Biochemist: Which surface does the binder cover? The target is a bacterial transcriptional regulator: MVKRTPKRRSIIKTVDEEYKLTKPRKGAKLRREVWQSEDGEVVRYNLAYINHRICGRDNGRVLGYDNSHEGHHRHFMGSVEPVLFDSYETIVQRFEDEPAGMWRKEDEQAKSQGYRGHRNR

The starting nanobody, numbered sequentially, is: QVQLVESGGGLVQPGGSLRLSCVASGFTVISFKTNWFRQAPGKEREFVAGVRFLSGSTYYADSVKGRFTVSRDDAKNTVYLQMNSLKPEDTGVYYCKRLDVNTGRDLWGQGTQVTVSS

Backbone model:
Amino acid sequence: MVKRTPKRRSIIKTVDEEYKLTKPRKGAKLRREVWQSEDGEVVRYNLAYINHRICGRDNGRVLGYDNSHEGHHRHFMGSVEPVLFDSYETIVQRFEDEPAGMWRKEDEQAKSQGYRGHRNR
Amino acid sequence: QVQLVESGGGLVQPGGSLRLSCVASGFTVISFKTNWFRQAPGKEREFVAGVRFLSGSTYYADSVKGRFTVSRDDAKNTVYLQMNSLKPEDTGVYYCKRLDVNTGRDLWGQGTQVTVSS
Repeated sequence: MVKRTPKRRSIIKTVDEEYKLTKPRKGAKLRREVWQSEDGEVVRYNLAYINHRICGRDNGRVLGYDNSHEGHHRHFMGSVEPVLFDSYETIVQRFEDEPAGMWRKEDEQAKSQGYRGHRNR
Repeated sequence: QVQLVESGGGLVQPGGSLRLSCVASGFTVISFKTNWFRQAPGKEREFVAGVRFLSGSTYYADSVKGRFTVSRDDAKNTVYLQMNSLKPEDTGVYYCKRLDVNTGRDLWGQGTQVTVSS
């Protein structure tokens, strides 16, 4: 019978990206952080869309996914909820798909609430 | 100023192949997704295929699955649409759309004509 002893894994931050958005979302940003074990397994991640103009809670996180506290969580407009985890790839796909609809809503709300120095035709 | 430019369209016989390119001019553009759409005369623009930036996953409309392949060359800031086994119903103007993560806006190309005819 073969005994198995858990091995301590070295974890390296392999992705640390920040993208500052411009008009019409000047001041907002996207953040992606990933930590991987030596065998390439993603063990920790943080994906965020931050816009302090539309979200005053949760450090401005309009949309986010992370597992930095026990379990996997989705952040949305100040609320935090557990998410069912299938794979990091599935989480990334959700993060890639959701912002377009949010940005469309932000643009519609900006029109209904007034003007933003842009008068170009 | 960022522009998307499609190229590679043309006239081809049924069963033929074409490769379309979608390139952003002026600077490197990081996108969440790049999607291909097509529009035949008198019809609405329809989704064809796409690729996600972070995951790299590709996805296809049922009508083109198995015949079309999307790929990327990040060094050239280019997305390709390889179209094989072309049919007359594939005829139309092909557009690429990129979701520019720097601005949070969709960018559209001007389109490239694909005509599949005997």

Structural biologist: It covers a target helix carrying V92, Q93, E96, D97 and W103, plus neighbouring strands bearing Y19, L30 and R32. All structures and binding outcomes here come from computation, not experiment.

Biochemist: What does R52N+L54R do to affinity?

Structural biologist: It lowers predicted affinity sharply, leaving no reliable pose. In CDR2, R52 salt-bridges target D97, and L54 packs against target R32, V92 and E96. Asparagine gives up the charge, and the new arginine may repel R32; either could be responsible.

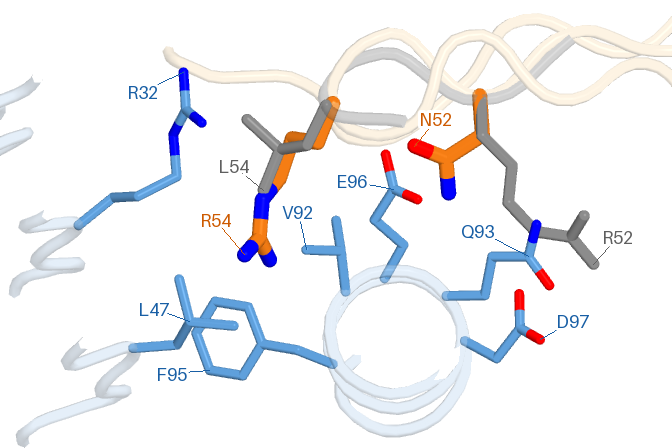
R52N+L54R overlaid on the earlier pose near target R32, E96 and D97, with old side chains gray, new ones orange and target residues blue. Here and below, any dashes link polar atoms that lie close in one sampled model; the text follows the consensus of the predictions, so the two can differ.

Biochemist: Tell me if S57Y+L99P compromises binding.

Structural biologist: Yes, predicted binding weakens, and the pose is uncertain. S57 in CDR2 hydrogen-bonds to target Q93, while L99 in CDR3 rests on target W103. Tyrosine may be too bulky, or proline may distort the loop.

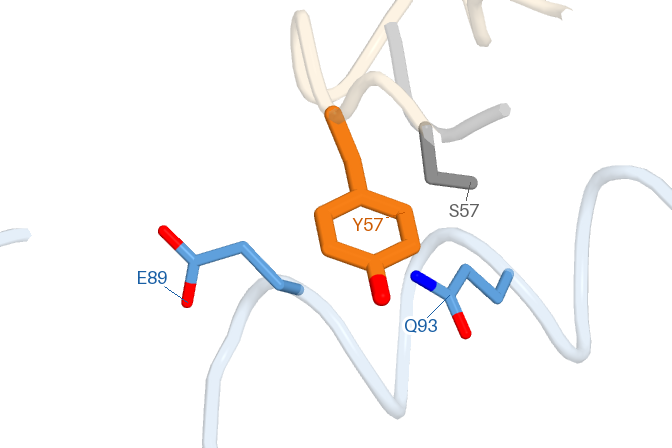
S57Y beside target E89 and Q93.

Biochemist: Would L99I+V101A outcompete the reference, our best design so far?

Structural biologist: Plausibly not; they look evenly matched in the model. Position 99 trades target W103 for a glancing contact with A100, while 101 moves from target L30 onto W103, perhaps compensating. The starting design stays.

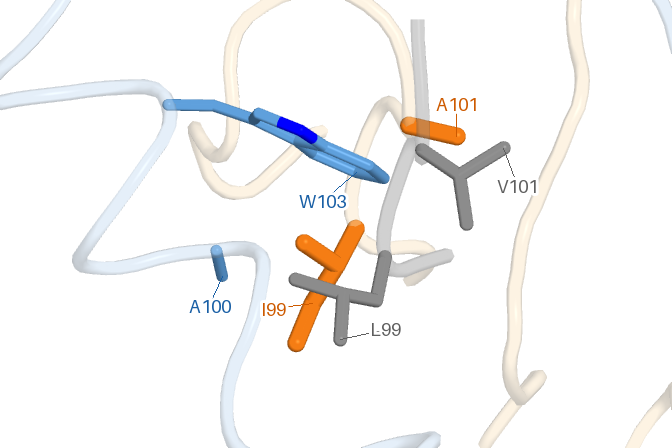
L99I+V101A near target A100 and W103, with the old binder overlaid on the new pose.

Biochemist: My colleague thinks F32L binds more poorly than the reference. Is that true?

Structural biologist: No, it is predicted to bind more strongly and becomes the reference. In CDR1, F32 packs against target L30, F95 and E96; leucine touches E96 and P99, and binder S57 gains packing on Q93. A smaller hydrophobe may let the binder sit better against the helix.

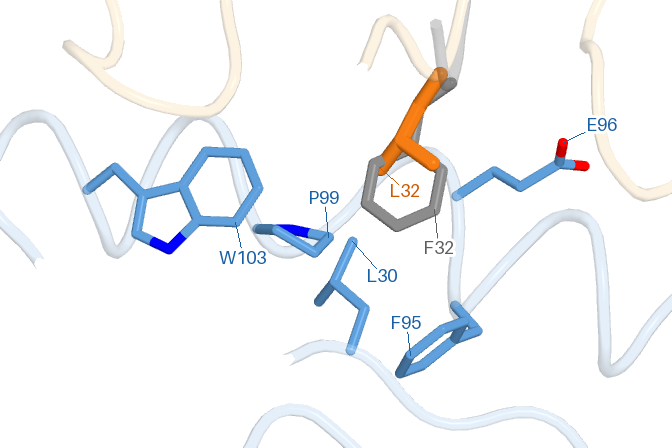
F32L among target L30, F95, E96 and P99.

Biochemist: How does S57L affect affinity?

Structural biologist: It lowers predicted affinity. Leucine still packs against target Q93 but cannot make serine's hydrogen bond, which suggests the hydroxyl matters.

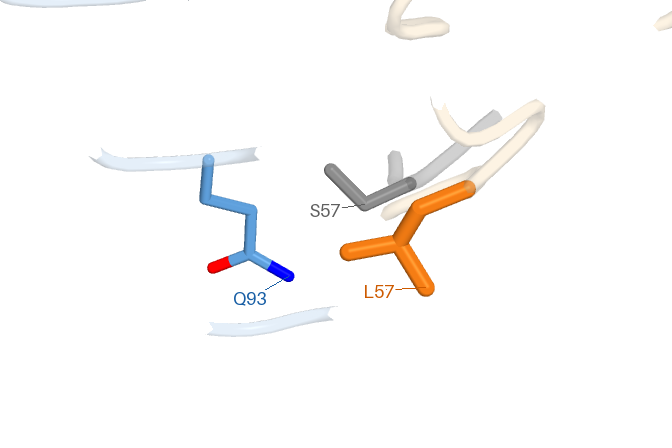
S57L beside target Q93.

Biochemist: Does I30L+S55D+S57N+L99N compromise binding?

Structural biologist: Yes, severely, by prediction, and no convincing pose emerges. The reference has I30 on target Y19, S55 hydrogen-bonded to E96, S57 to Q93, and L99 on A100 and W103. Aspartate beside acidic E96 is one suspect among the four substitutions.

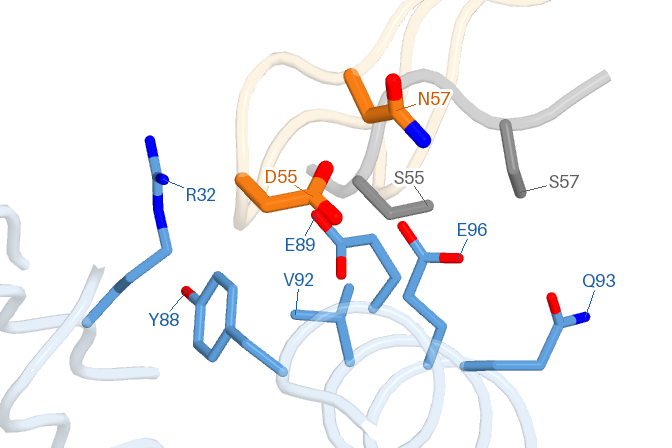
S55D+S57N near target V92, Q93 and E96.

Biochemist: Would V29F+K33A+V101L+N102S outcompete the reference?

Structural biologist: No, it would plausibly lose badly, and the model cannot place it reliably. V29 has no steady contact, V101 touches target W103, and N102 hydrogen-bonds to the target's T22 backbone. Losing the salt bridge from K33 to target D97 could be costly, though this design doesn't isolate it.

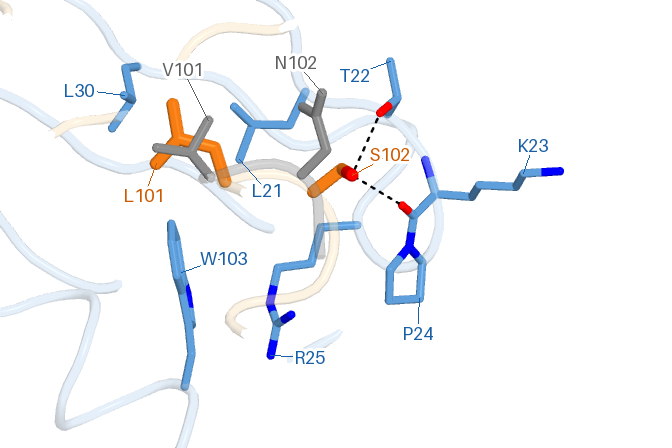
V101L+N102S near target T22, L30 and W103.

Biochemist: Is my colleague right that F53T+S55R+S57I+N102R binds more poorly?

Structural biologist: Yes, far more poorly in the prediction, with no trustworthy pose. All four original residues make hydrogen bonds: F53 and S55 with target E96, S57 with Q93, and N102 with T22. Replacing both small serines may crowd the helix, but the blame cannot be assigned.

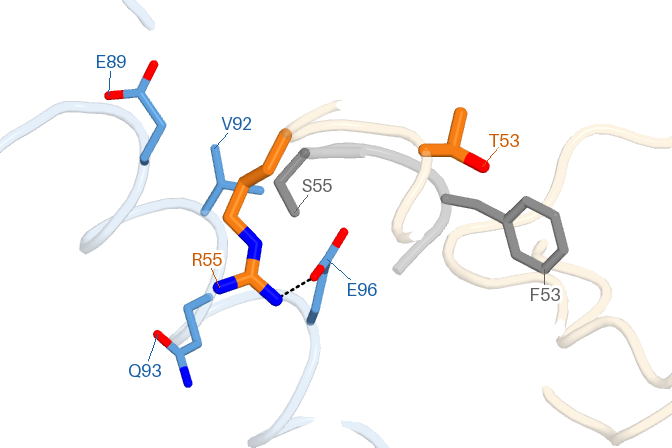
F53T+S55R near target Q93 and E96.

Biochemist: What does F53R do to affinity?

Structural biologist: Nothing meaningful; predicted affinity holds steady, and the reference stays. Both residues make a backbone hydrogen bond to target E96, which presumably needs no particular side chain.

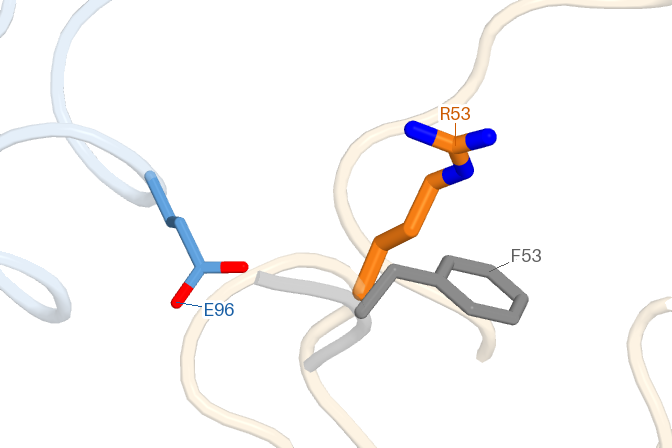
F53R beside target E96.

Biochemist: Tell me if F53L+V101L+N102S+R105E compromises binding.

Structural biologist: It doesn't; predicted binding strengthens, making this the reference. L101 leaves target W103 to pack on L30 and Y49, with backbone hydrogen bonds to Y49 and N51. S102 exchanges target T22 for a backbone bond to target R53. Binder L53 keeps its E96 bond, and position 105 still has no steady contact. Binder I30, L32 and L54 gain packing on target L21, L30 and Y19, respectively. CDR3's new seating may explain the gain, although V101L+N102S also appeared in a much weaker predicted binder, so context matters.

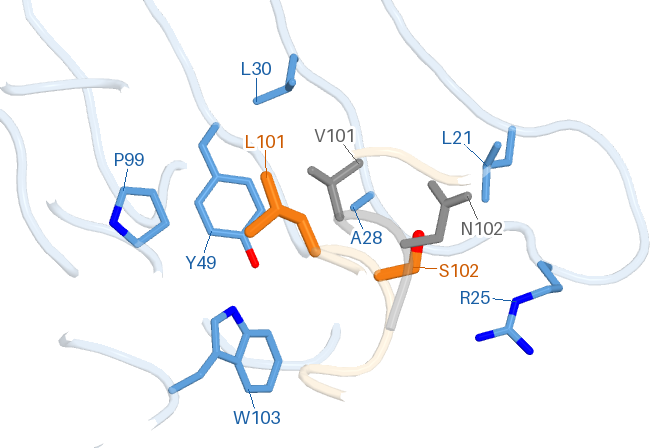
V101L+N102S near target L21, L30 and Y49, with the old binder overlaid on the new pose.

Biochemist: Would L32I outcompete this reference?

Structural biologist: No, the model has it losing by a wide margin. Leucine now packs against target L30, F95 and E96, whereas isoleucine touches E96 and P99. Binder L54 loses target V92, though L101 gains L21. Branching nearer the backbone may suit this hydrophobic patch poorly.

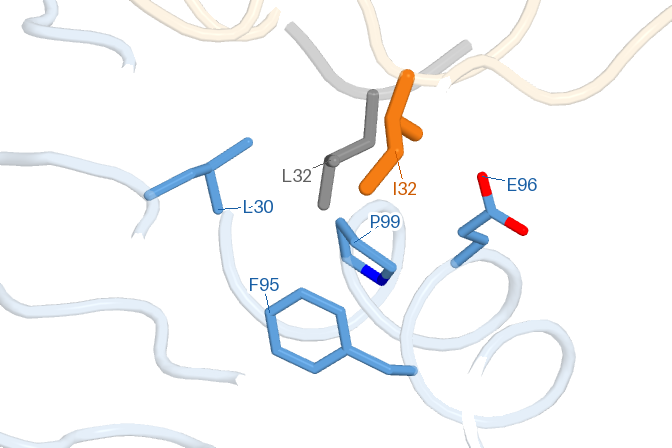
L32I among target L30, F95, E96 and P99.

Biochemist: My colleague expects V29W+E105Y to bind more poorly. What is your opinion?

Structural biologist: Your colleague matches the prediction: it is much weaker. Position 29 loses a faint contact with target L21, and previously unengaged 105 grazes target D107. The pose shifts, and binder L54 loses V92. The bulky rings may displace the binder, but these small contact changes explain little.

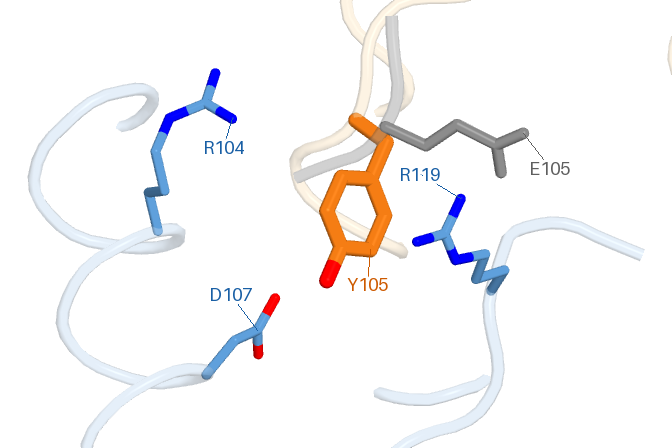
E105Y near target R104 and D107, with the old binder overlaid on the new pose.

Biochemist: What happens to affinity with F27A+S102Q?

Structural biologist: Predicted affinity rises, and both substitutions carry forward. Q102 keeps serine's backbone bond to target R53, adds one to N51 and packs on L21 and G27, although binder L54 loses V92. Glutamine's reach into these target loops is a plausible cause. Position 27 of the binder has no steady contact either way, but could act indirectly.

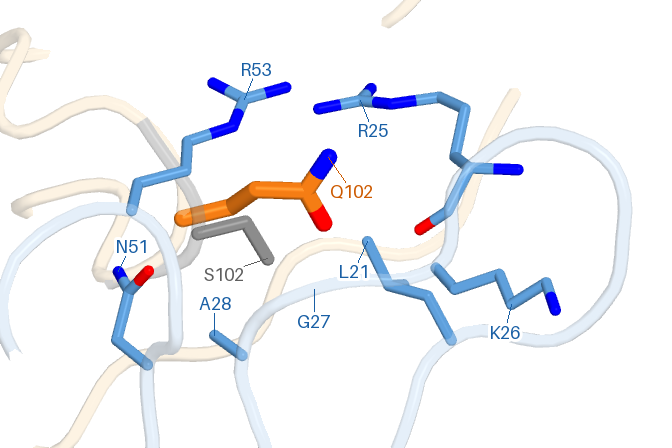
S102Q among target L21, G27, N51 and R53.

Biochemist: Is binding compromised by S55N?

Structural biologist: Yes, heavily, in the prediction, and no dependable pose remains. S55 packs on target V92 and hydrogen-bonds to E96 through both backbone and side chain. Even polar asparagine may be too large, consistent with the designs carrying aspartate or arginine here.

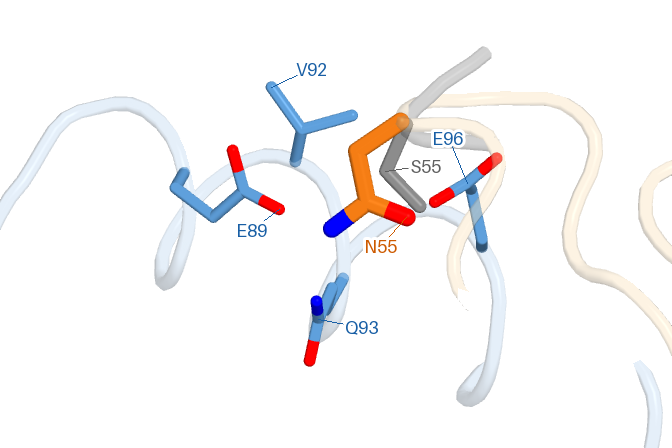
S55N overlaid on the earlier pose near target V92 and E96.

Biochemist: Could Q102N outcompete the reference?

Structural biologist: No, it is expected to lose heavily. Asparagine keeps target L21 but engages T22 and R25 instead of G27, N51 and R53. Binder L101 also loses its N51 bond, and I30 loses target A28. One methylene less apparently changes where CDR3 anchors.

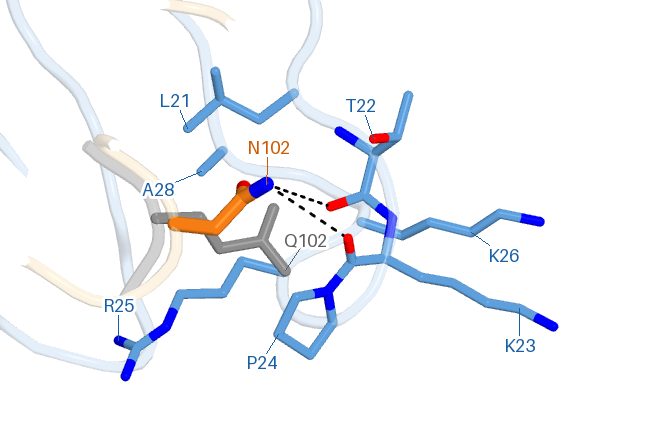
Q102N near target L21, T22 and R25.

Biochemist: Is it true, as my colleague thinks, that L101I+Q102M binds more poorly?

Structural biologist: Yes, predicted binding falls steeply. I101 packs on target Y19 and L30 but loses the Y49 and N51 bonds, while M102 bonds to T22 instead of N51 and R53. The pose shifts: CDR2 gains packing on the helix, but binder I30 loses target K20, L21 and A28. Either substitution might unseat CDR3.

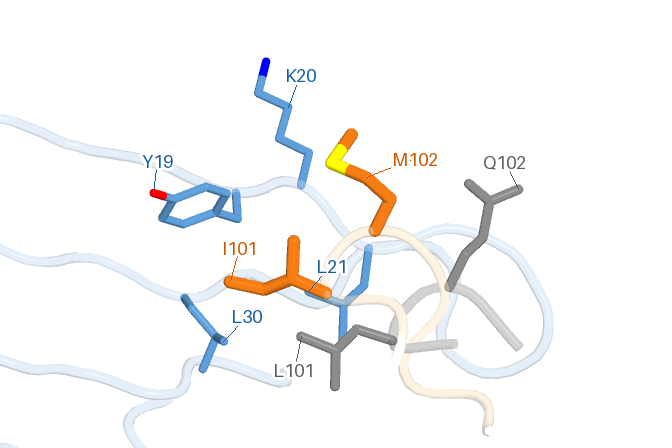
L101I+Q102M near target Y19, L21 and L30, with the old binder overlaid on the new pose.

Biochemist: Which design is best overall?

Structural biologist: The one carrying F27A+F32L+F53L+V101L+N102Q+R105E relative to the start. It has a confidently modelled interface and far better predicted binding: QVQLVESGGGLVQPGGSLRLSCVASGATVISLKTNWFRQAPGKEREFVAGVRLLSGSTYYADSVKGRFTVSRDDAKNTVYLQMNSLKPEDTGVYYCKRLDLQTGEDLWGQGTQVTVSS

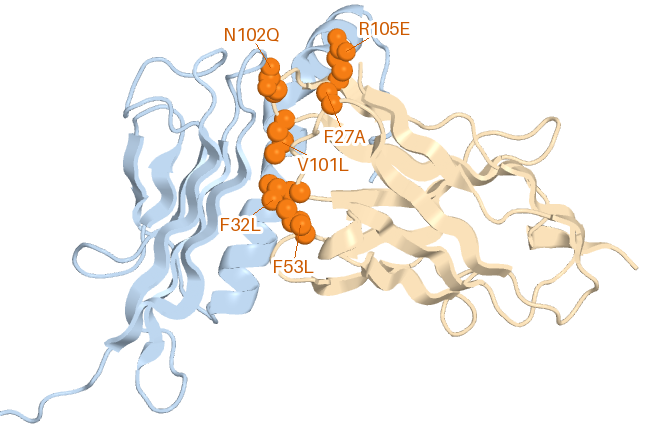
The final complex, with the target pale blue, the binder pale orange and substituted side chains as orange spheres.

Biochemist: So what does this target want from a binder?

Structural biologist: Along the helix, the predictions favor serines at binder positions 55 and 57, hydrogen-bonding to target E96 and Q93. They retain K33 and R52 opposite target D97, and L54 against Y19, R32 and F95, although those three binder residues are never changed alone. Position 53 is tolerant, probably because its bond uses the backbone.

Against the hydrophobic patch around target L30, they favor leucine at 32, supported by I30 and L101. At 102 they favor glutamine, which packs on the target's L21 loop and makes backbone bonds to N51 and R53. They disfavor enlarging 55, losing the hydroxyl at 57, isoleucine at 32 and shortening 102 to asparagine: even conservative substitutions can be costly here.